# Designing a minibinder for a DinB-like protein

The target is a DinB-like domain-containing protein from Chloroflexota.

Target sequence: MSSTSPTIERALTQLAETPTRIAVLTADLSAEVLQIRPTSDEWSANEVLAHLRACADVWGNCIMRIIKEDQPAWRAISPRTWIKRTDYPEQEFRPSLLAFTTQRAALLAVLSPLPIDAWERSARVSTVGKVLEPTVLSYVERLVVHERPHIKQIEQIGQTMQM

Starting binder: MTIEEAIKELKDIQKDLFKVYREIKKAVRRGELTKEEGLYFTFNLENLAVEVAEIIEDLEKALKAQQ

Here is the predicted structure of the unmutated complex.
Amino acid sequence: MSSTSPTIERALTQLAETPTRIAVLTADLSAEVLQIRPTSDEWSANEVLAHLRACADVWGNCIMRIIKEDQPAWRAISPRTWIKRTDYPEQEFRPSLLAFTTQRAALLAVLSPLPIDAWERSARVSTVGKVLEPTVLSYVERLVVHERPHIKQIEQIGQTMQM
Amino acid sequence: MTIEEAIKELKDIQKDLFKVYREIKKAVRRGELTKEEGLYFTFNLENLAVEVAEIIEDLEKALKAQQ
Repeated sequence: MSSTSPTIERALTQLAETPTRIAVLTADLSAEVLQIRPTSDEWSANEVLAHLRACADVWGNCIMRIIKEDQPAWRAISPRTWIKRTDYPEQEFRPSLLAFTTQRAALLAVLSPLPIDAWERSARVSTVGKVLEPTVLSYVERLVVHERPHIKQIEQIGQTMQM
Repeated sequence: MTIEEAIKELKDIQKDLFKVYREIKKAVRRGELTKEEGLYFTFNLENLAVEVAEIIEDLEKALKAQQ
């Protein structure tokens, strides 16, 4: 029997809600609208989703390494560097959202059974001149706080395009 | 400015990003920011520092290719 803190339970609930919130916010938007940038300097809903997938790849891989390896160490990579190695921005929105939803379910399946002490396991992540010591919990918290403004960004795109 | 000088400046920028990172953590302890706000700002600063490091690495590779 596993024990889960209220902070962890809240974070897992919020992570589970992200794909559902995006689906609701975009349900009435055409494929054409989902691909349109509001301005040349702003992402389309599809590009925001692609960014969310790339972030979940990068930080999800970090989580998996901490779980599987004892005191792992690696060089940091940004999601904006990682996304260039994908075709996420070129995919259609609905298949892309399904892939994101599947990716999120897979992450939650790994996180849900973790014993509470595993959440404090850490890595040594190097940047130029500084070594960071993130934990499973800190990566999960990063996903939660990172995704929230992007959900709002998608909401705002839908409101602008339908008003 | 030379490529070597640009790399030095970028390393200083990264140091300054981490200085601001620490100040944000202090602001949360003083109650000037919520815990959630602090996490948001510090994660964004950390990601910026990683992006700066990636630029430094690319510049270092460009220098090596000229030799």

All structures and changes in binding described here are computed predictions, not measurements.

## Phenylalanine 43 to glutamine, glutamate 51 to aspartate

What do these replacements in the binder's second helix do?

Result: The variant is a much poorer predicted binder. Originally, Phe43 rests against target Glu141, Arg142 and Val145, and Glu51 against target Ser78. The variant cannot be placed reliably, so its contacts are unknown.

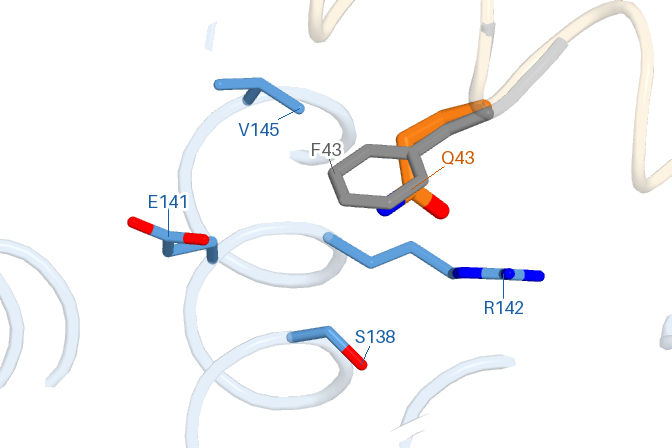
Phenylalanine 43 (gray) to glutamine (orange), overlaid on the earlier pose, with target Glu141, Arg142 and Val145 in blue. In every panel, a dashed line is a polar contact in that particular model; a bond that most other predictions lack is treated as absent in the text.

## Glutamine 14 to leucine, glutamate 36 to aspartate, phenylalanine 43 to leucine

How does this combination, spanning both helices, fare?

Result: It is a much poorer predicted binder. Both leucines keep their predecessors' partners, but the shorter Asp36 loses the salt bridge to target Arg148. That loss may matter, as may the missing ring at 43 or contact shifts elsewhere.

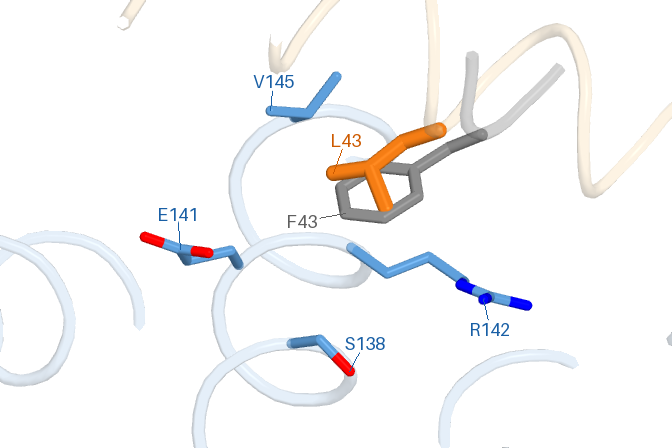
Phenylalanine 43 to leucine, with target Glu141, Arg142 and Val145.

## Glutamate 46 to leucine

What if this second-helix acid becomes hydrophobic?

Result: This gives a poorer predicted binder. Leu46 still meets target Leu132 but cannot reproduce glutamate's salt bridge to target Arg142, suggesting that the charge matters here.

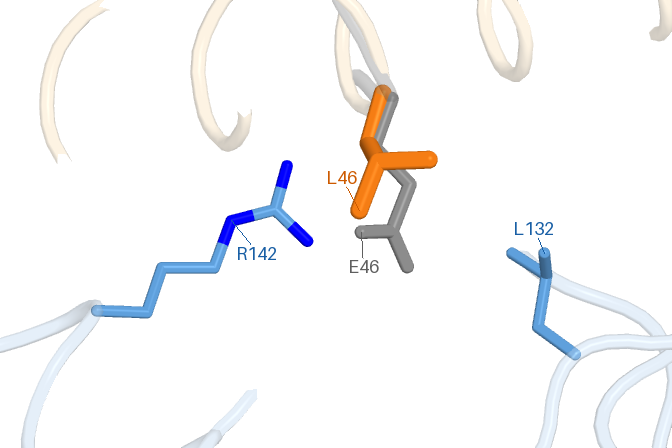
Glutamate 46 to leucine, with target Leu132 and Arg142.

## Glutamate 46 to tryptophan, glutamate 54 to leucine

What if two second-helix acids change together?

Result: The variant is a far poorer predicted binder, with no dependable placement. Tryptophan lacks the charge that pairs with target Arg142, and leucine cannot make Glu54's hydrogen bonds to target Ser78 and Thr81. Either could contribute.

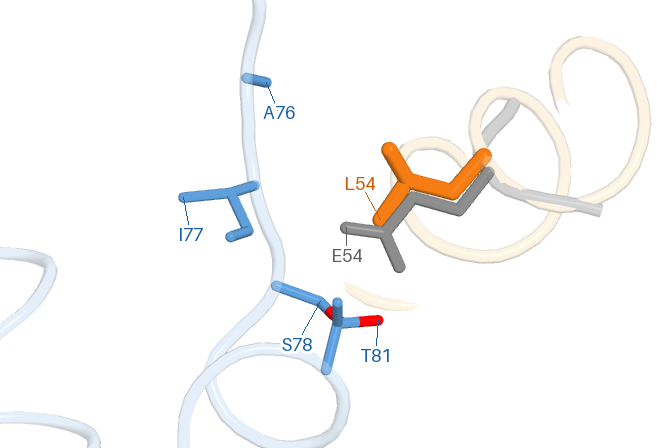
Glutamate 54 to leucine, overlaid on the earlier pose, with target Ser78 and Thr81.

## Alanine 53 to glycine

How does removing a methyl group from the second helix play out?

Result: It yields a better predicted binder, the new incumbent. Ala53 presses against target Val128, whereas Gly53 only grazes it. Binder Glu57 gains contact with that valine while binder Lys11 loses it. The extra room may let this target loop settle more comfortably.

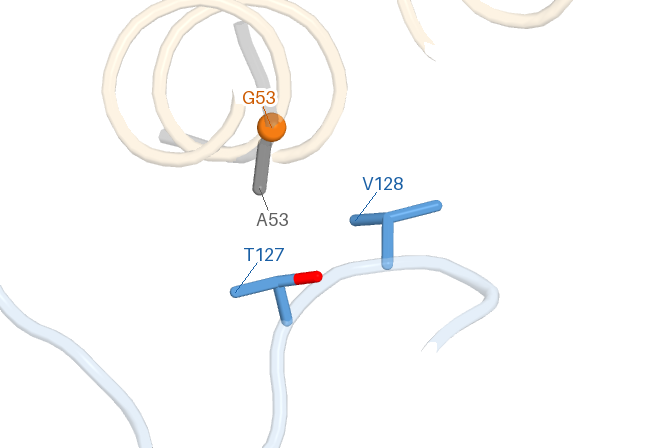
Alanine 53 to glycine, with target Thr127 and Val128.

## Glutamate 51 to arginine

What does reversing this second-helix charge do?

Result: The variant is a poorer predicted binder. In the incumbent, Glu51 touches target Ser78 and forms a salt bridge with target Arg80. Arg51 instead sets two positive charges together, probably outweighing binder Asn47's new contacts with target Trp59 and Arg142.

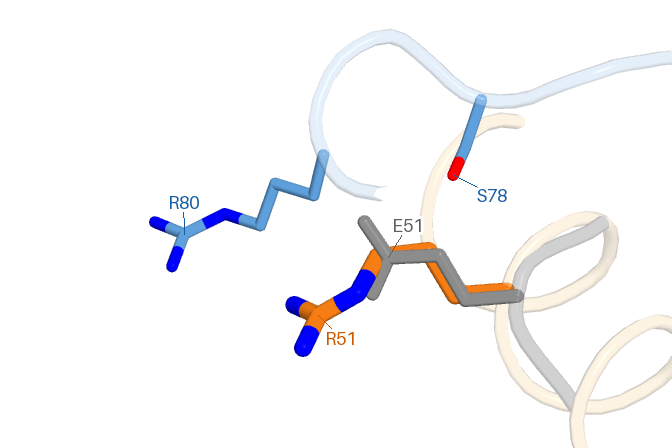
Glutamate 51 to arginine, with target Ser78 and Arg80.

## Phenylalanine 18 to leucine, glutamate 36 to isoleucine

How does one aliphatic replacement in each helix fare?

Result: A poorer predicted binder emerges. Phe18 reaches target Lys130 and Leu132, but Leu18 reaches only Lys130, and Ile36 gives up the salt bridge to target Arg148. Contacts with target Val128 and Val145 also fall away elsewhere, so no single cause stands out.

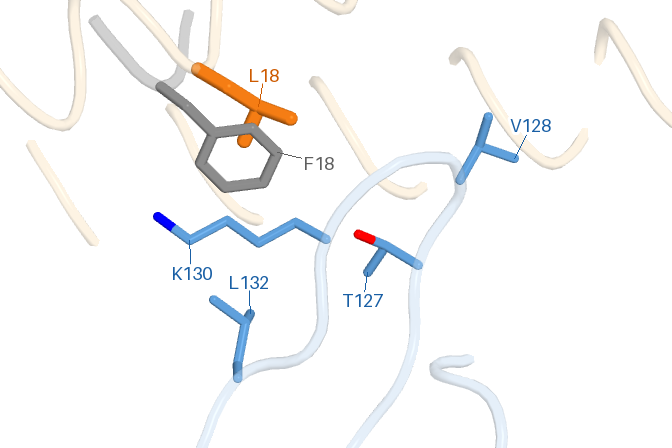
Phenylalanine 18 to leucine, with target Lys130 and Leu132.

## Tyrosine 40 to leucine, glycine 53 to tyrosine, glutamate 54 to leucine

What follows from reshaping the second helix this way?

Result: The variant is a much poorer predicted binder, and its position on the target is uncertain. Tyr40 only brushes target Val145 and Pro149 in the incumbent. Tyr53 might crowd target Val128, and Leu54 cannot supply glutamate's hydrogen bonds, but neither effect is isolated.

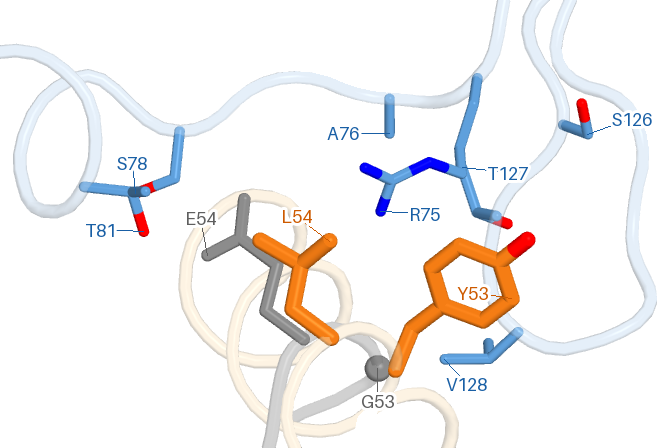
Glutamate 54 to leucine and glycine 53 to tyrosine, with target Ser78, Thr81 and Val128.

## Tyrosine 40 to lysine, phenylalanine 43 to glutamine

What if two second-helix aromatics become flexible and polar?

Result: This is a far poorer predicted binder. Lys40, like tyrosine, makes only glancing contact. Gln43 retains target Arg142 and Val145 but loses Glu141. A broad ring probably covers this target helix better, although position 43 never changes alone.

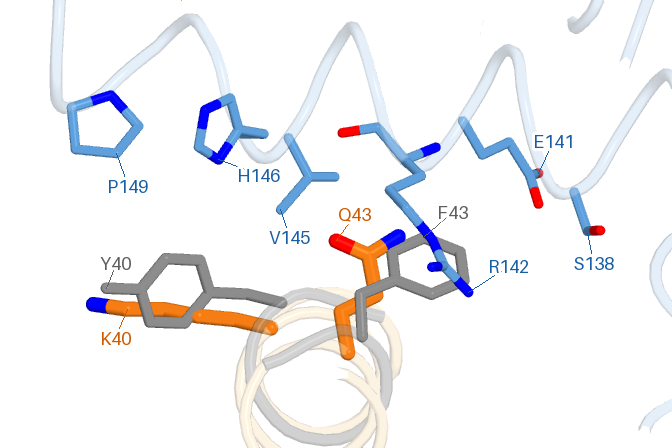
Phenylalanine 43 to glutamine and tyrosine 40 to lysine, with target Glu141, Arg142 and Val145.

## Glutamine 14 to phenylalanine, asparagine 47 to glutamate

What comes of replacing an amide in each helix?

Result: The pair makes a better predicted binder and is carried forward. Gln14 contacts only target Val128, while Phe14 also reaches Thr127 and Lys130. Glu47 settles against target Ser78, which asparagine only skims. Binder Val50 and Glu51 lose some contact, but the ring's wider coverage, the new acid or both may more than compensate.

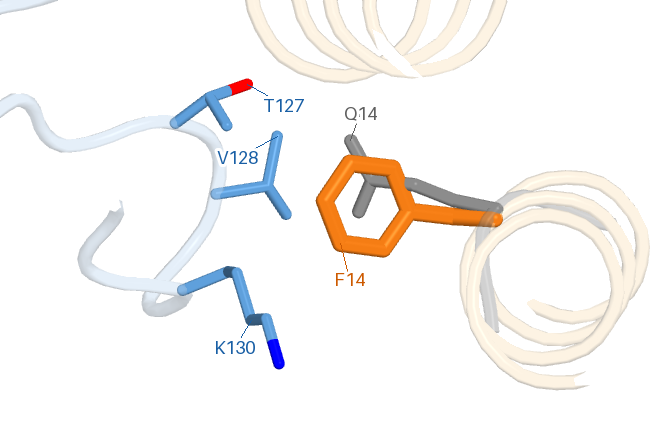
Glutamine 14 to phenylalanine, with target Thr127, Val128 and Lys130.

## Phenylalanine 14 to leucine, phenylalanine 18 to isoleucine

How do branched side chains compare with these first-helix rings?

Result: They make a much poorer predicted binder. Leu14 keeps only target Val128, Ile18 keeps only target Lys130, and binder Ile56 loses contact with Val128. Hydrophobicity alone seems insufficient without the rings' reach.

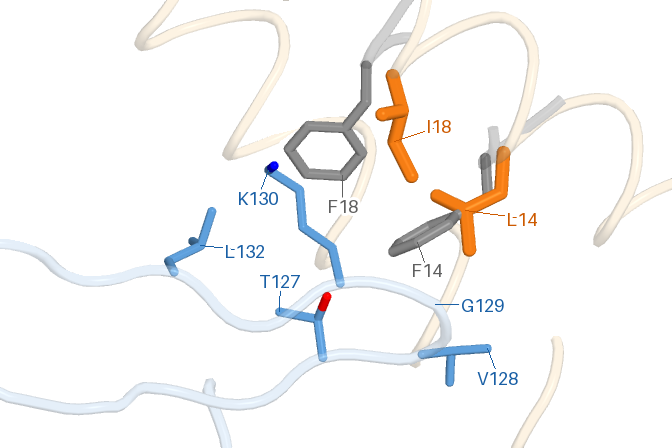
Phenylalanine 14 to leucine and phenylalanine 18 to isoleucine, with target Val128, Lys130 and Leu132.

## Valine 20 to threonine, tyrosine 21 to lysine, lysine 35 to arginine

What do two first-helix replacements and one in the second do?

Result: The variant is a better predicted binder and becomes the incumbent. None of the old residues contacts the target consistently, nor do Thr20 and Lys21, but Arg35 forms a salt bridge with target Glu141. That bridge is a plausible cause, though the other replacements may contribute indirectly.

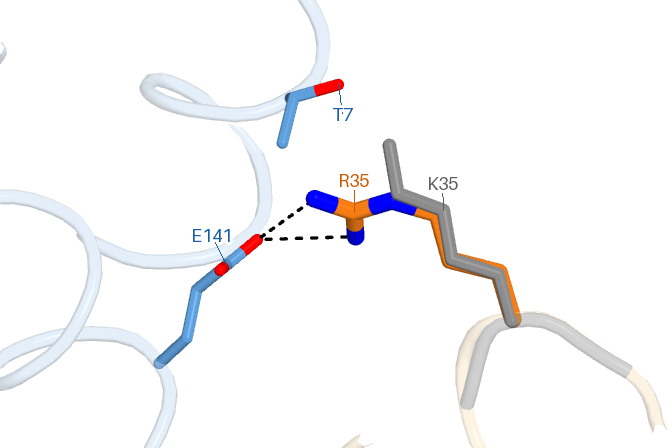
Lysine 35 to arginine, with target Thr7 and Glu141.

## Valine 50 to isoleucine

What does an extra carbon do at this second-helix position?

Result: The variant is a comparable predicted binder, so the incumbent stays. Both side chains lie against target Ala76 and Ser78. A new hydrogen bond between binder Glu47 and target Trp59 brings no evident advantage.

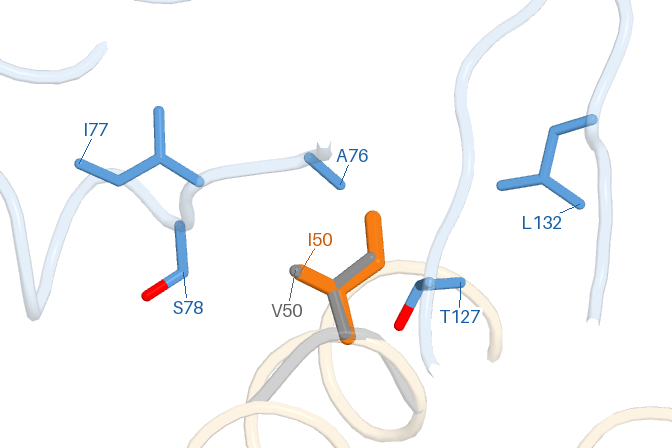
Valine 50 to isoleucine, with target Ala76 and Ser78.

## Glutamate 36 to asparagine, glutamate 46 to arginine, alanine 49 to valine

How does this second-helix combination fare?

Result: It is a far poorer predicted binder. Asn36 loses the salt bridge to target Arg148, and Arg46 the one to target Arg142, though it still touches Leu132. Val49, like alanine, hardly reaches target Thr127. The lost charge pairs are the likeliest explanation.

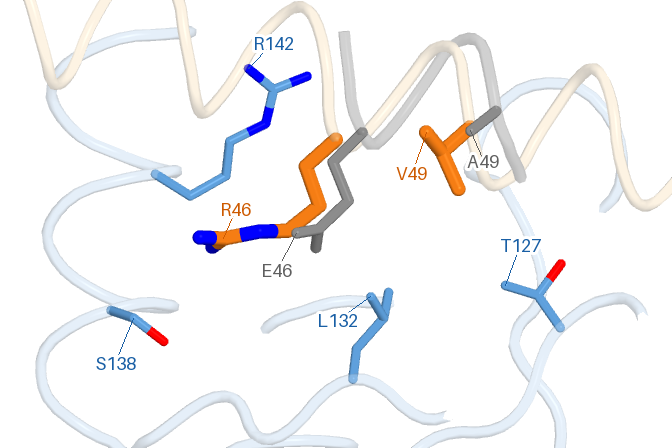
Glutamate 46 to arginine and alanine 49 to valine, with target Thr127, Leu132 and Arg142.

## Alanine 62 to lysine

What does a positive charge near the binder's C-terminus do?

Result: The variant is about as good a predicted binder as the incumbent, which is retained. Neither residue makes lasting contact with the target, which probably explains the tolerance.

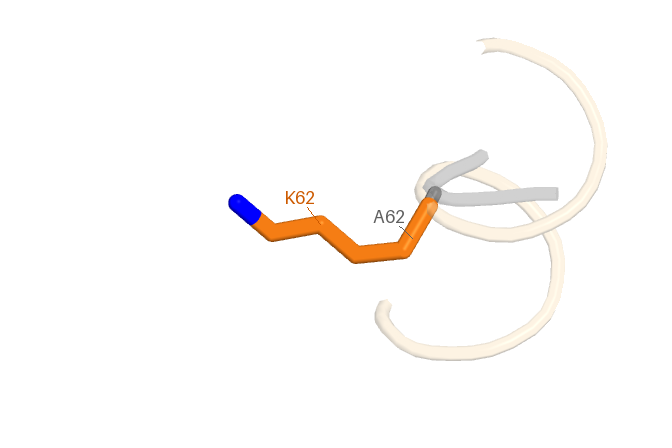
Alanine 62 to lysine, with no target residue close enough to draw.

## Lysine 11 to arginine

What happens when one basic residue replaces another in the first helix?

Result: This gives a similar predicted binder, and Lys11 stays. Lysine has no persistent partner in the incumbent, and arginine merely brushes target Val128, apparently too lightly to matter.

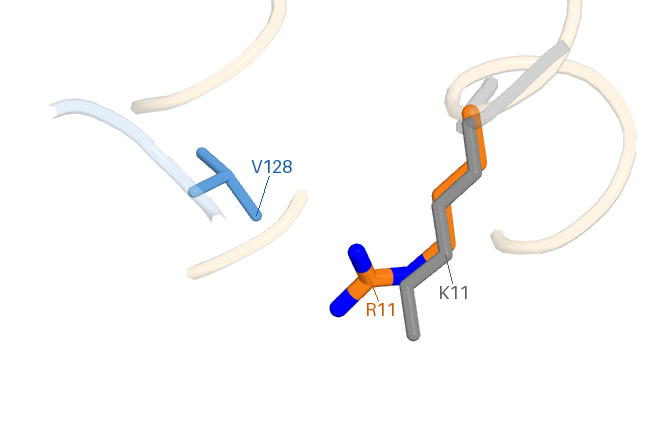
Lysine 11 to arginine, with target Val128.

## What does this target want from a binder?

The best design overall is: MTIEEAIKELKDIFKDLFKTKREIKKAVRRGELTREEGLYFTFNLEELAVEVGEIIEDLEKALKAQQ

It carries Phe14, Thr20, Lys21, Arg35, Glu47 and Gly53, and is a much better predicted binder than the start, with a confidently modelled interface.

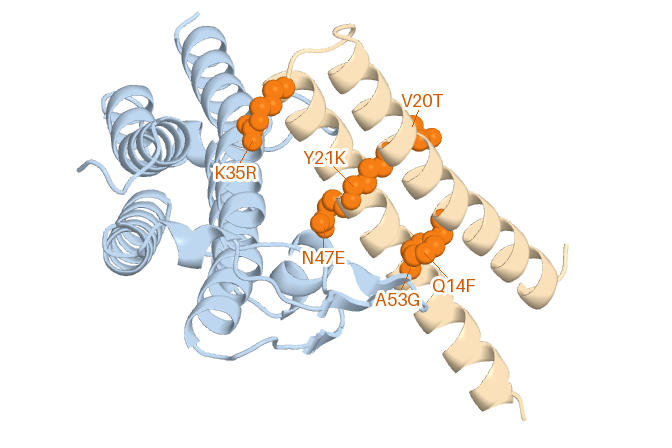
The final complex, with the target pale blue, the binder pale orange and side chains that differ from the start as orange spheres.

The predictions favor aromatic rings at binder positions 14 and 18, covering target Thr127, Val128, Lys130 and Leu132, and at 43, against target Ser138, Glu141, Arg142 and Val145. They prefer glycine at 53, beside target Val128, which binder Ile56 and Glu57 also contact. Position 50 accepts valine or isoleucine.

They also favor complementary charges. In the final model, binder Glu36 pairs with target Arg148, Glu46 and Glu47 with Arg142, Glu51 with Arg80, and Glu57 with Arg75. Binder Arg35 pairs with target Glu141, while binder Glu54 hydrogen-bonds to target Ser78 and Thr81.

The clearest things to avoid, judging by predictions for single replacements, are losing the acid at 46 and reversing the charge at 51. Combined replacements argue less directly against giving up the rings, replacing Glu36 or Glu54, or adding bulk at 53.